# Tuning a minibinder against DsrE

The target is the sulfur reduction protein DsrE from a Candidatus Bathyarchaeota archaeon, or possibly one domain of it.

Target sequence: MIVLSSSKHLTIILLSSPESQNASISLKIAGKAVDKGYMVKLFLHGEAVGIARVNDPRFNSTLKTLIDKGVEVRVCAQCAAARGYVDNDLKSRELNEKIIIGGFSDLATYLKVSDKVLSIS

Starting minibinder, 63 residues: DEDEDIDELVEVMMELDPNDEDEVEEMVDVMIRILMNMPGKSIRVLFIRKDGKLIPVVRVKKN

Predicted structure:
Amino acid sequence: MIVLSSSKHLTIILLSSPESQNASISLKIAGKAVDKGYMVKLFLHGEAVGIARVNDPRFNSTLKTLIDKGVEVRVCAQCAAARGYVDNDLKSRELNEKIIIGGFSDLATYLKVSDKVLSIS
Amino acid sequence: DEDEDIDELVEVMMELDPNDEDEVEEMVDVMIRILMNMPGKSIRVLFIRKDGKLIPVVRVKKN
Repeated sequence: MIVLSSSKHLTIILLSSPESQNASISLKIAGKAVDKGYMVKLFLHGEAVGIARVNDPRFNSTLKTLIDKGVEVRVCAQCAAARGYVDNDLKSRELNEKIIIGGFSDLATYLKVSDKVLSIS
Repeated sequence: DEDEDIDELVEVMMELDPNDEDEVEEMVDVMIRILMNMPGKSIRVLFIRKDGKLIPVVRVKKN
């Protein structure tokens, strides 16, 4: 029996500050993975939620490119709220509008469906 | 126990200068090969900073 698998699912969990070279390196990994046919989900946790800020010129172009290629980008709602990027209703003008604000249940779903999970810190 | 880990530890044998685009691209390629070829689902990468360089430490959970 041959099961046809159309694509491999990769979840990247990024915890590094936007000021860290880890952030830019991790986005490059996401880009190369999607170019190789992975279904890529990028979950920004902890300090990494700052990468999603709409006015950050270091990442705006890269995130747009990744999202246009089909990378699903999601930020931890609790982490974003703790940093003042979203209000209690999860509304924000501080975060890129194409980024999904989600919680731990979204991360659990990502981990369940993924073939590979890469966490970077 | 400082000698050998219980989980599979893949230490990337490079210090990379994060400002050197060629070194960064090589490290990205290595990470992709690890993702594609290593057994196990969960891969943790810790970047250790030493003297302005980054050292990736990769842990893959075998069990």

The site has a helical face, where target I25 and I29 lie among polar Q21 and N22 and the lysines K28, K32 and K36, and a strand edge running from target K116 toward S121. The starting binder lays helix 1 on that face and pairs strand 2 with the edge.

All structures and outcomes here are computed, with no measured affinities behind them. Each trial alters the parent, the best design so far. Residues belong to the binder unless marked as the target's.

## Helix 1 and the preceding loop

Trial 1. E25Y/M27N merits a look because it is predicted to impair binding severely. In the parent's helix 1, E25 forms a salt bridge with target K32 and M27 rests on target I25. The variant has no reliable pose. Removing the charge, the hydrophobic contact or both could be responsible.

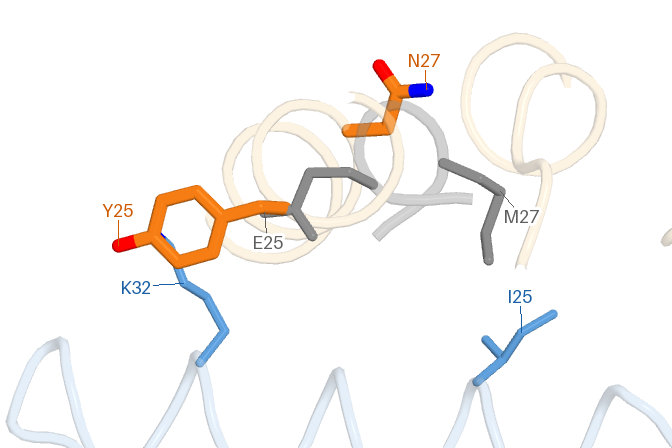
E25Y/M27N beside target I25 and K32, with old side chains gray, new ones orange and target residues blue. Only one of the repeated predictions is pictured each time, with dashes for its possible hydrogen bonds; the discussion ignores those that don't recur across predictions.

Trial 2. With L16F, computed affinity improves over the parent. Leucine in this loop only grazes target I25, whereas phenylalanine packs against it, probably through greater reach. N19 gains a hydrogen bond to target Q21, although M31, L35 and the F47 backbone lose contacts. L16F is carried forward.

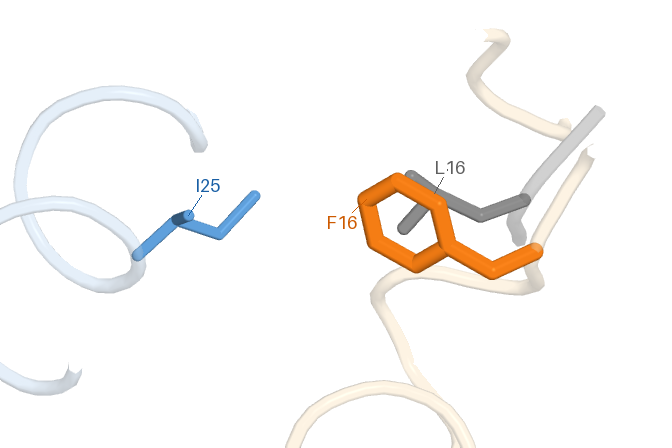
L16F beside target I25.

## The strand pairing and its surroundings

Trial 3. For L35V/V45A, the predicted consequence is a gain in binding. V35 in helix 1 still meets target L118. In strand 2, A45 gives up packing on that residue but adds a backbone hydrogen bond to target S121. D29 switches its salt bridge from target K32 to K36. Smaller side chains may let the strands settle together, though neither change is tested alone. Both join the parent.

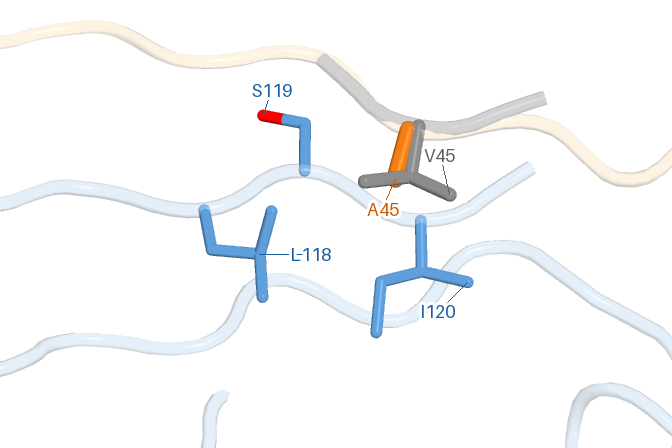
V45A with target L118, S119 and I120.

Trial 4. Given P39A/F47V, the variant is expected to fall far short of the parent. Loop residue P39 originally brushes target K116, while F47 in strand 2 covers target N22 and I25. No dependable pose emerges afterward. Losing the ring is a plausible cause, but so is loosening the loop.

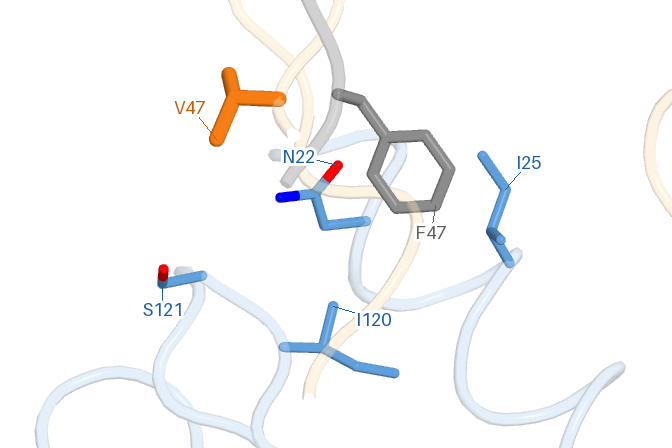
F47V, overlaid on the parent's pose, with target N22, I25, I120 and S121.

Trial 5. Calculations indicate that R33Y is about neutral toward complex formation. Tyrosine removes a positive charge from helix 1 near target K36 but finds no lasting contact, and K41 loses its hydrogen bond to the target K112 backbone. Relieving the repulsion apparently brings no net benefit, and R33 stays.

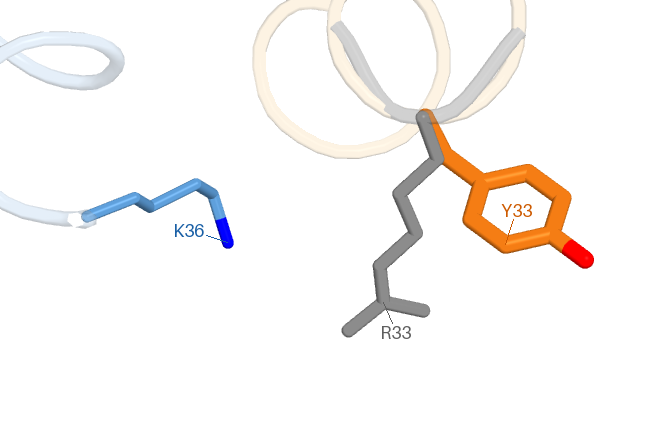
R33Y near target K36.

Trial 6. S42F is notable for leaving predicted binding essentially unmoved. Serine in strand 2 scarcely reaches target V117, while phenylalanine packs against it, as K41 now does too. K41 again loses its bond to target K112. The added hydrophobic contact seems to offer little overall, and the change is not kept.

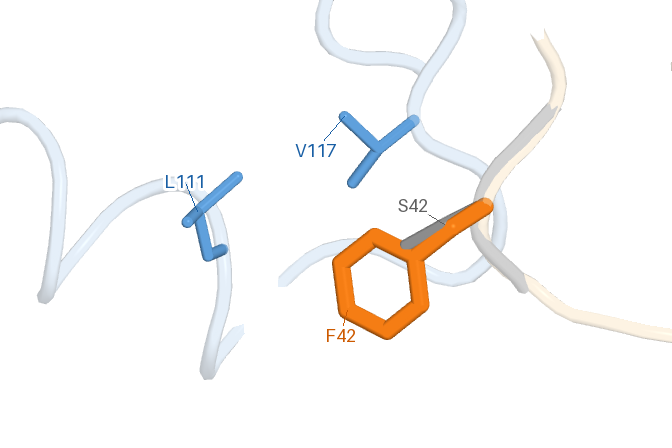
S42F with target L111 and V117.

Trial 7. In silico, the affinity of S42F/L54K declines relative to the parent. F42 again meets target V117. In strand 3, lysine loses leucine's faint contact with target Q21 and I25, and elsewhere A45 loses its backbone bond to target S121. Since S42F alone is neutral, L54K is the likelier cause, perhaps because a charge fits poorly near a hydrophobic patch.

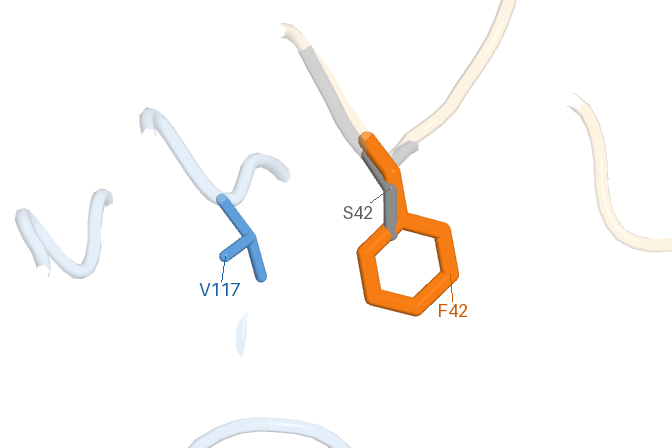
S42F beside target V117.

Trial 8. For R44T/L46T, the modelled consequence is no real difference in binding. T44 skims target S119 as arginine did, and T46 just reaches target S121, where leucine had no steady contact. These strand 2 side chains appear peripheral, and the parent stands.

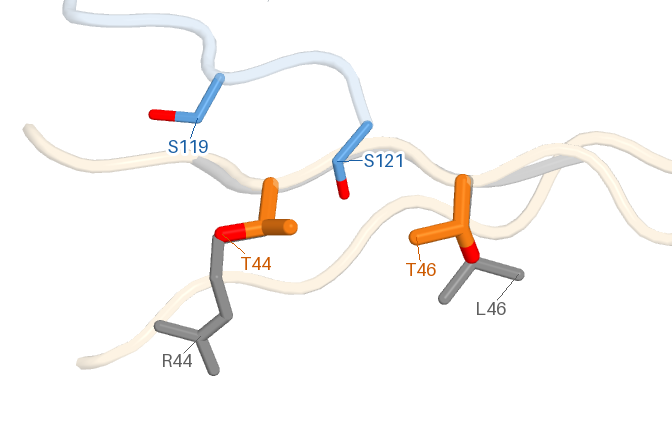
R44T/L46T with target S119 and S121.

## Around target Q21 and I25

Trial 9. Given N19Y, the variant is expected to roughly equal the parent. Both asparagine and tyrosine hydrogen-bond from this loop to target Q21, which may explain why the extra bulk is tolerated. N19 stays.

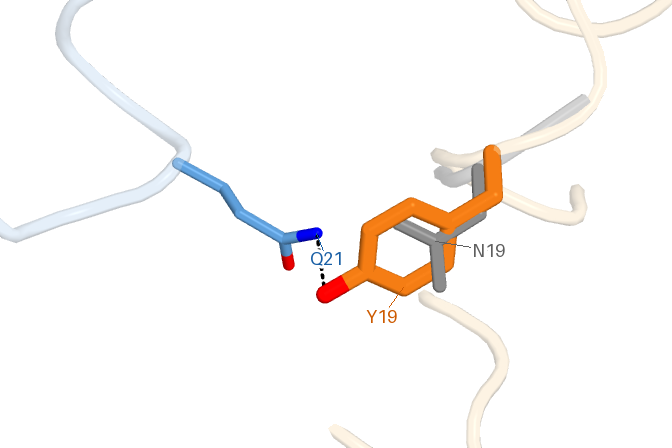
N19Y beside target Q21.

Trial 10. Calculations indicate that F47Y disfavors complex formation. The strand 2 ring keeps its contact with target N22 but loses target I25. The added hydroxyl is costly to bury without a partner and may shift the ring off that nonpolar side chain.

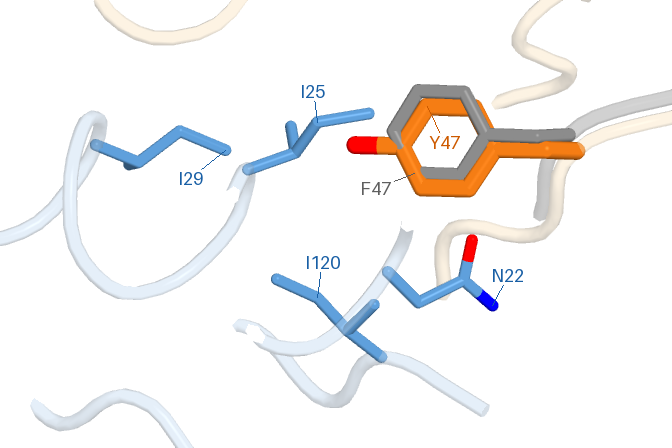
F47Y with target N22, I25, I29 and I120.

Trial 11. F16L deserves attention because it sharply impairs predicted binding. The restored loop leucine has no steady hold on target I25. F47 also leaves that residue, and E25 moves its salt bridge from target K32 to K28. Together with trial 2, this suggests that F16 helps seat the surrounding interface.

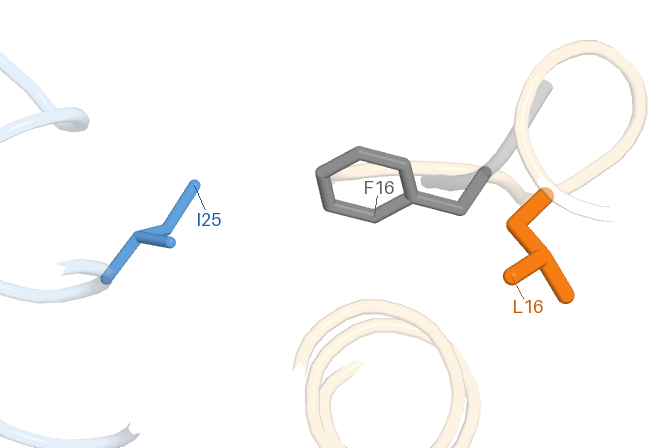
F16L beside target I25.

Trial 12. With V28Y/V35Y, computed affinity drops far below the parent's. In helix 1, Y28 keeps valine's contacts with target K28, I29 and K32 and adds target I25, while Y35 stays on target L118. However, F16 loses target I25 and F47 loses target N22. Either larger ring may be displacing other parts of the binder.

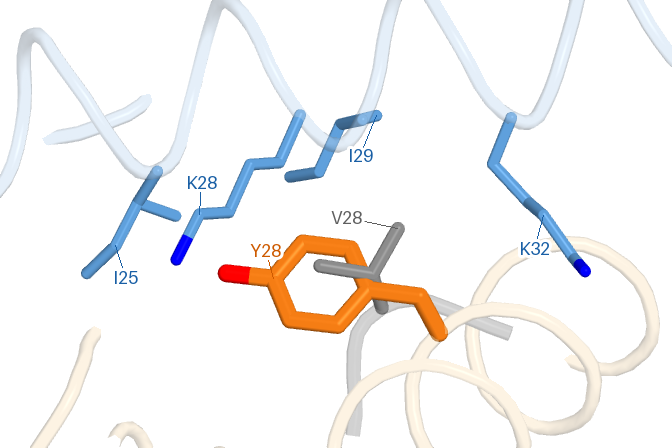
V28Y with target I25, K28, I29 and K32.

## The loops and strand 2

Trial 13. For P18L/I43Y, the predicted consequence is a loss of binding. L18 lies against target Q21 as the loop proline did. Y43 preserves the backbone pairing with target V117 and S119 but loses isoleucine's packing on target K116 and L118, and F16 leaves target I25. Tyrosine may fit the strand interface poorly, or removing proline may unsettle the F16 loop.

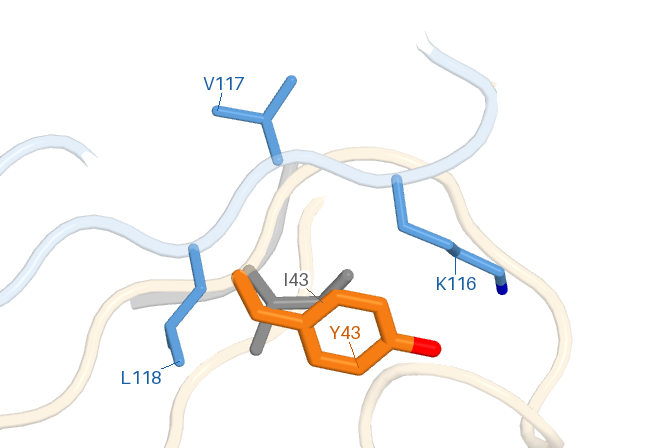
I43Y with target K116, V117 and L118.

Trial 14. Given N19D/G40K, binding is expected to be about level with the parent's. D19 loses the hydrogen bond to target Q21, suggesting that it is dispensable, unless G40K compensates. K40 retains glycine's bond to target K116, which uses the loop backbone and needs no particular side chain. Neither change is kept.

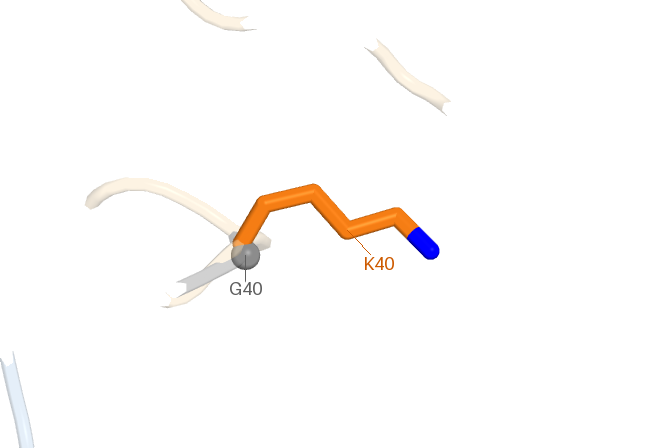
G40K, with no target residue near enough to draw.

Trial 15. Calculations indicate that K41R is roughly neutral toward complex formation. The loop lysine hydrogen-bonds to the backbone of target L111, K112 and S114. Arginine loses the target K112 bond but keeps the others, along with the pairing to target V117. Either positively charged donor seems adequate, and K41 stays.

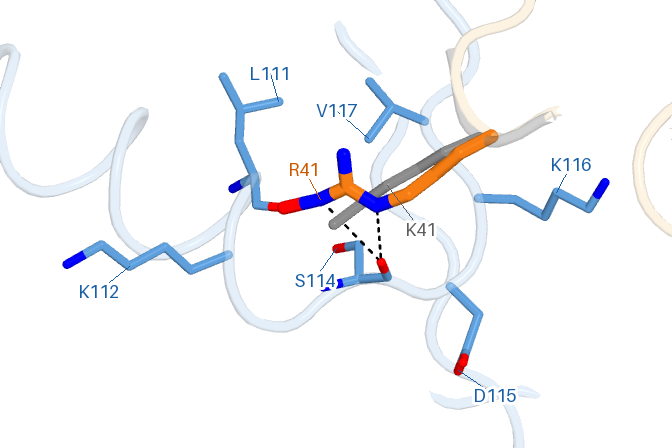
K41R with target L111, K112 and S114 through V117.

Trial 16. I43V is of interest because it hardly moves predicted binding. Valine loses packing on target K116 but holds target L118 and the strand pairing. A compact, branched side chain that reaches target L118 may be enough. The parent is retained.

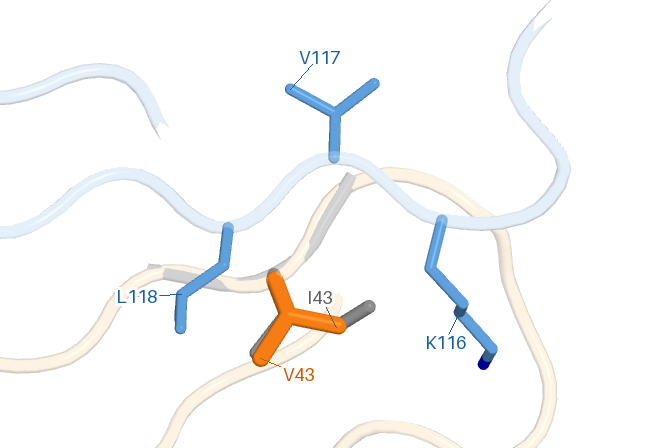
I43V with target K116, V117 and L118.

Trial 17. In silico, the affinity of F16W/R44F declines steeply. Tryptophan loses the loop's contact with target I25, while F44 in strand 2 packs against target S119, which arginine only skimmed. The similar result with F16L points toward position 16, where tryptophan may be too large, but R44F cannot be excluded.

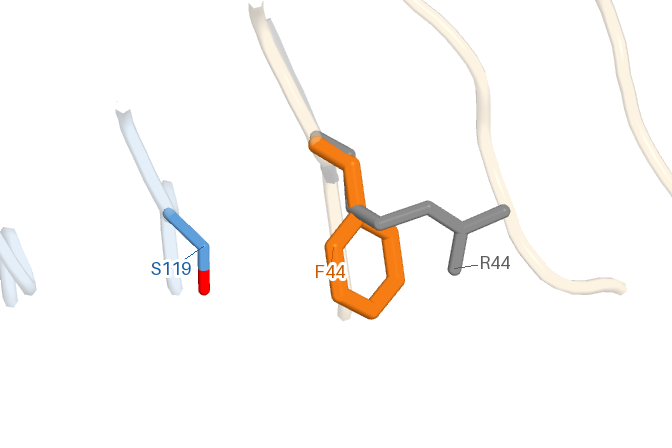
R44F beside target S119.

## The whole interface

The best design comes from trial 3, carries L16F/L35V/V45A, and is predicted to bind far better than the start, with a confidently modelled interface.

Final sequence: DEDEDIDELVEVMMEFDPNDEDEVEEMVDVMIRIVMNMPGKSIRALFIRKDGKLIPVVRVKKN

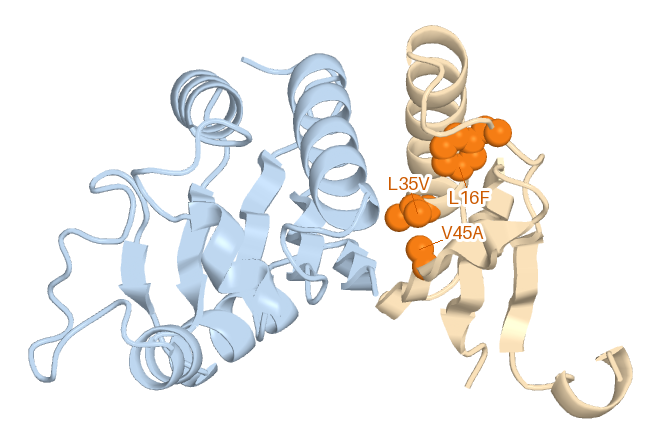
The final complex, with the target pale blue, the binder pale orange and the side chains changed from the start as orange spheres.

On the helical face, the predictions favor phenylalanines at binder positions 16 and 47, both against target I25. In the best model, aliphatic V28 and I32 cover target I29, flanked by acidic E25 and D29 pairing with target K32 and K36.

Along the strand edge, they favor backbone pairing through positions 41, 43 and 45, with lysine or arginine at 41, isoleucine or valine at 43, and the smaller V35 and A45 as a pair. Positions 19, 33, 40, 42 and 46, and threonine at 44, show room for variation without predicted gain.

The predictions argue against leucine at 16 and tyrosine at 47. Less certainly, because the changes come in pairs, they disfavor tryptophan at 16, valine at 47, tyrosine at 28, 35 or 43, lysine at 54, and replacing E25 and M27 together. Extra contacts elsewhere do not rescue any variant in which F16 or position 47 loses its hold on target I25.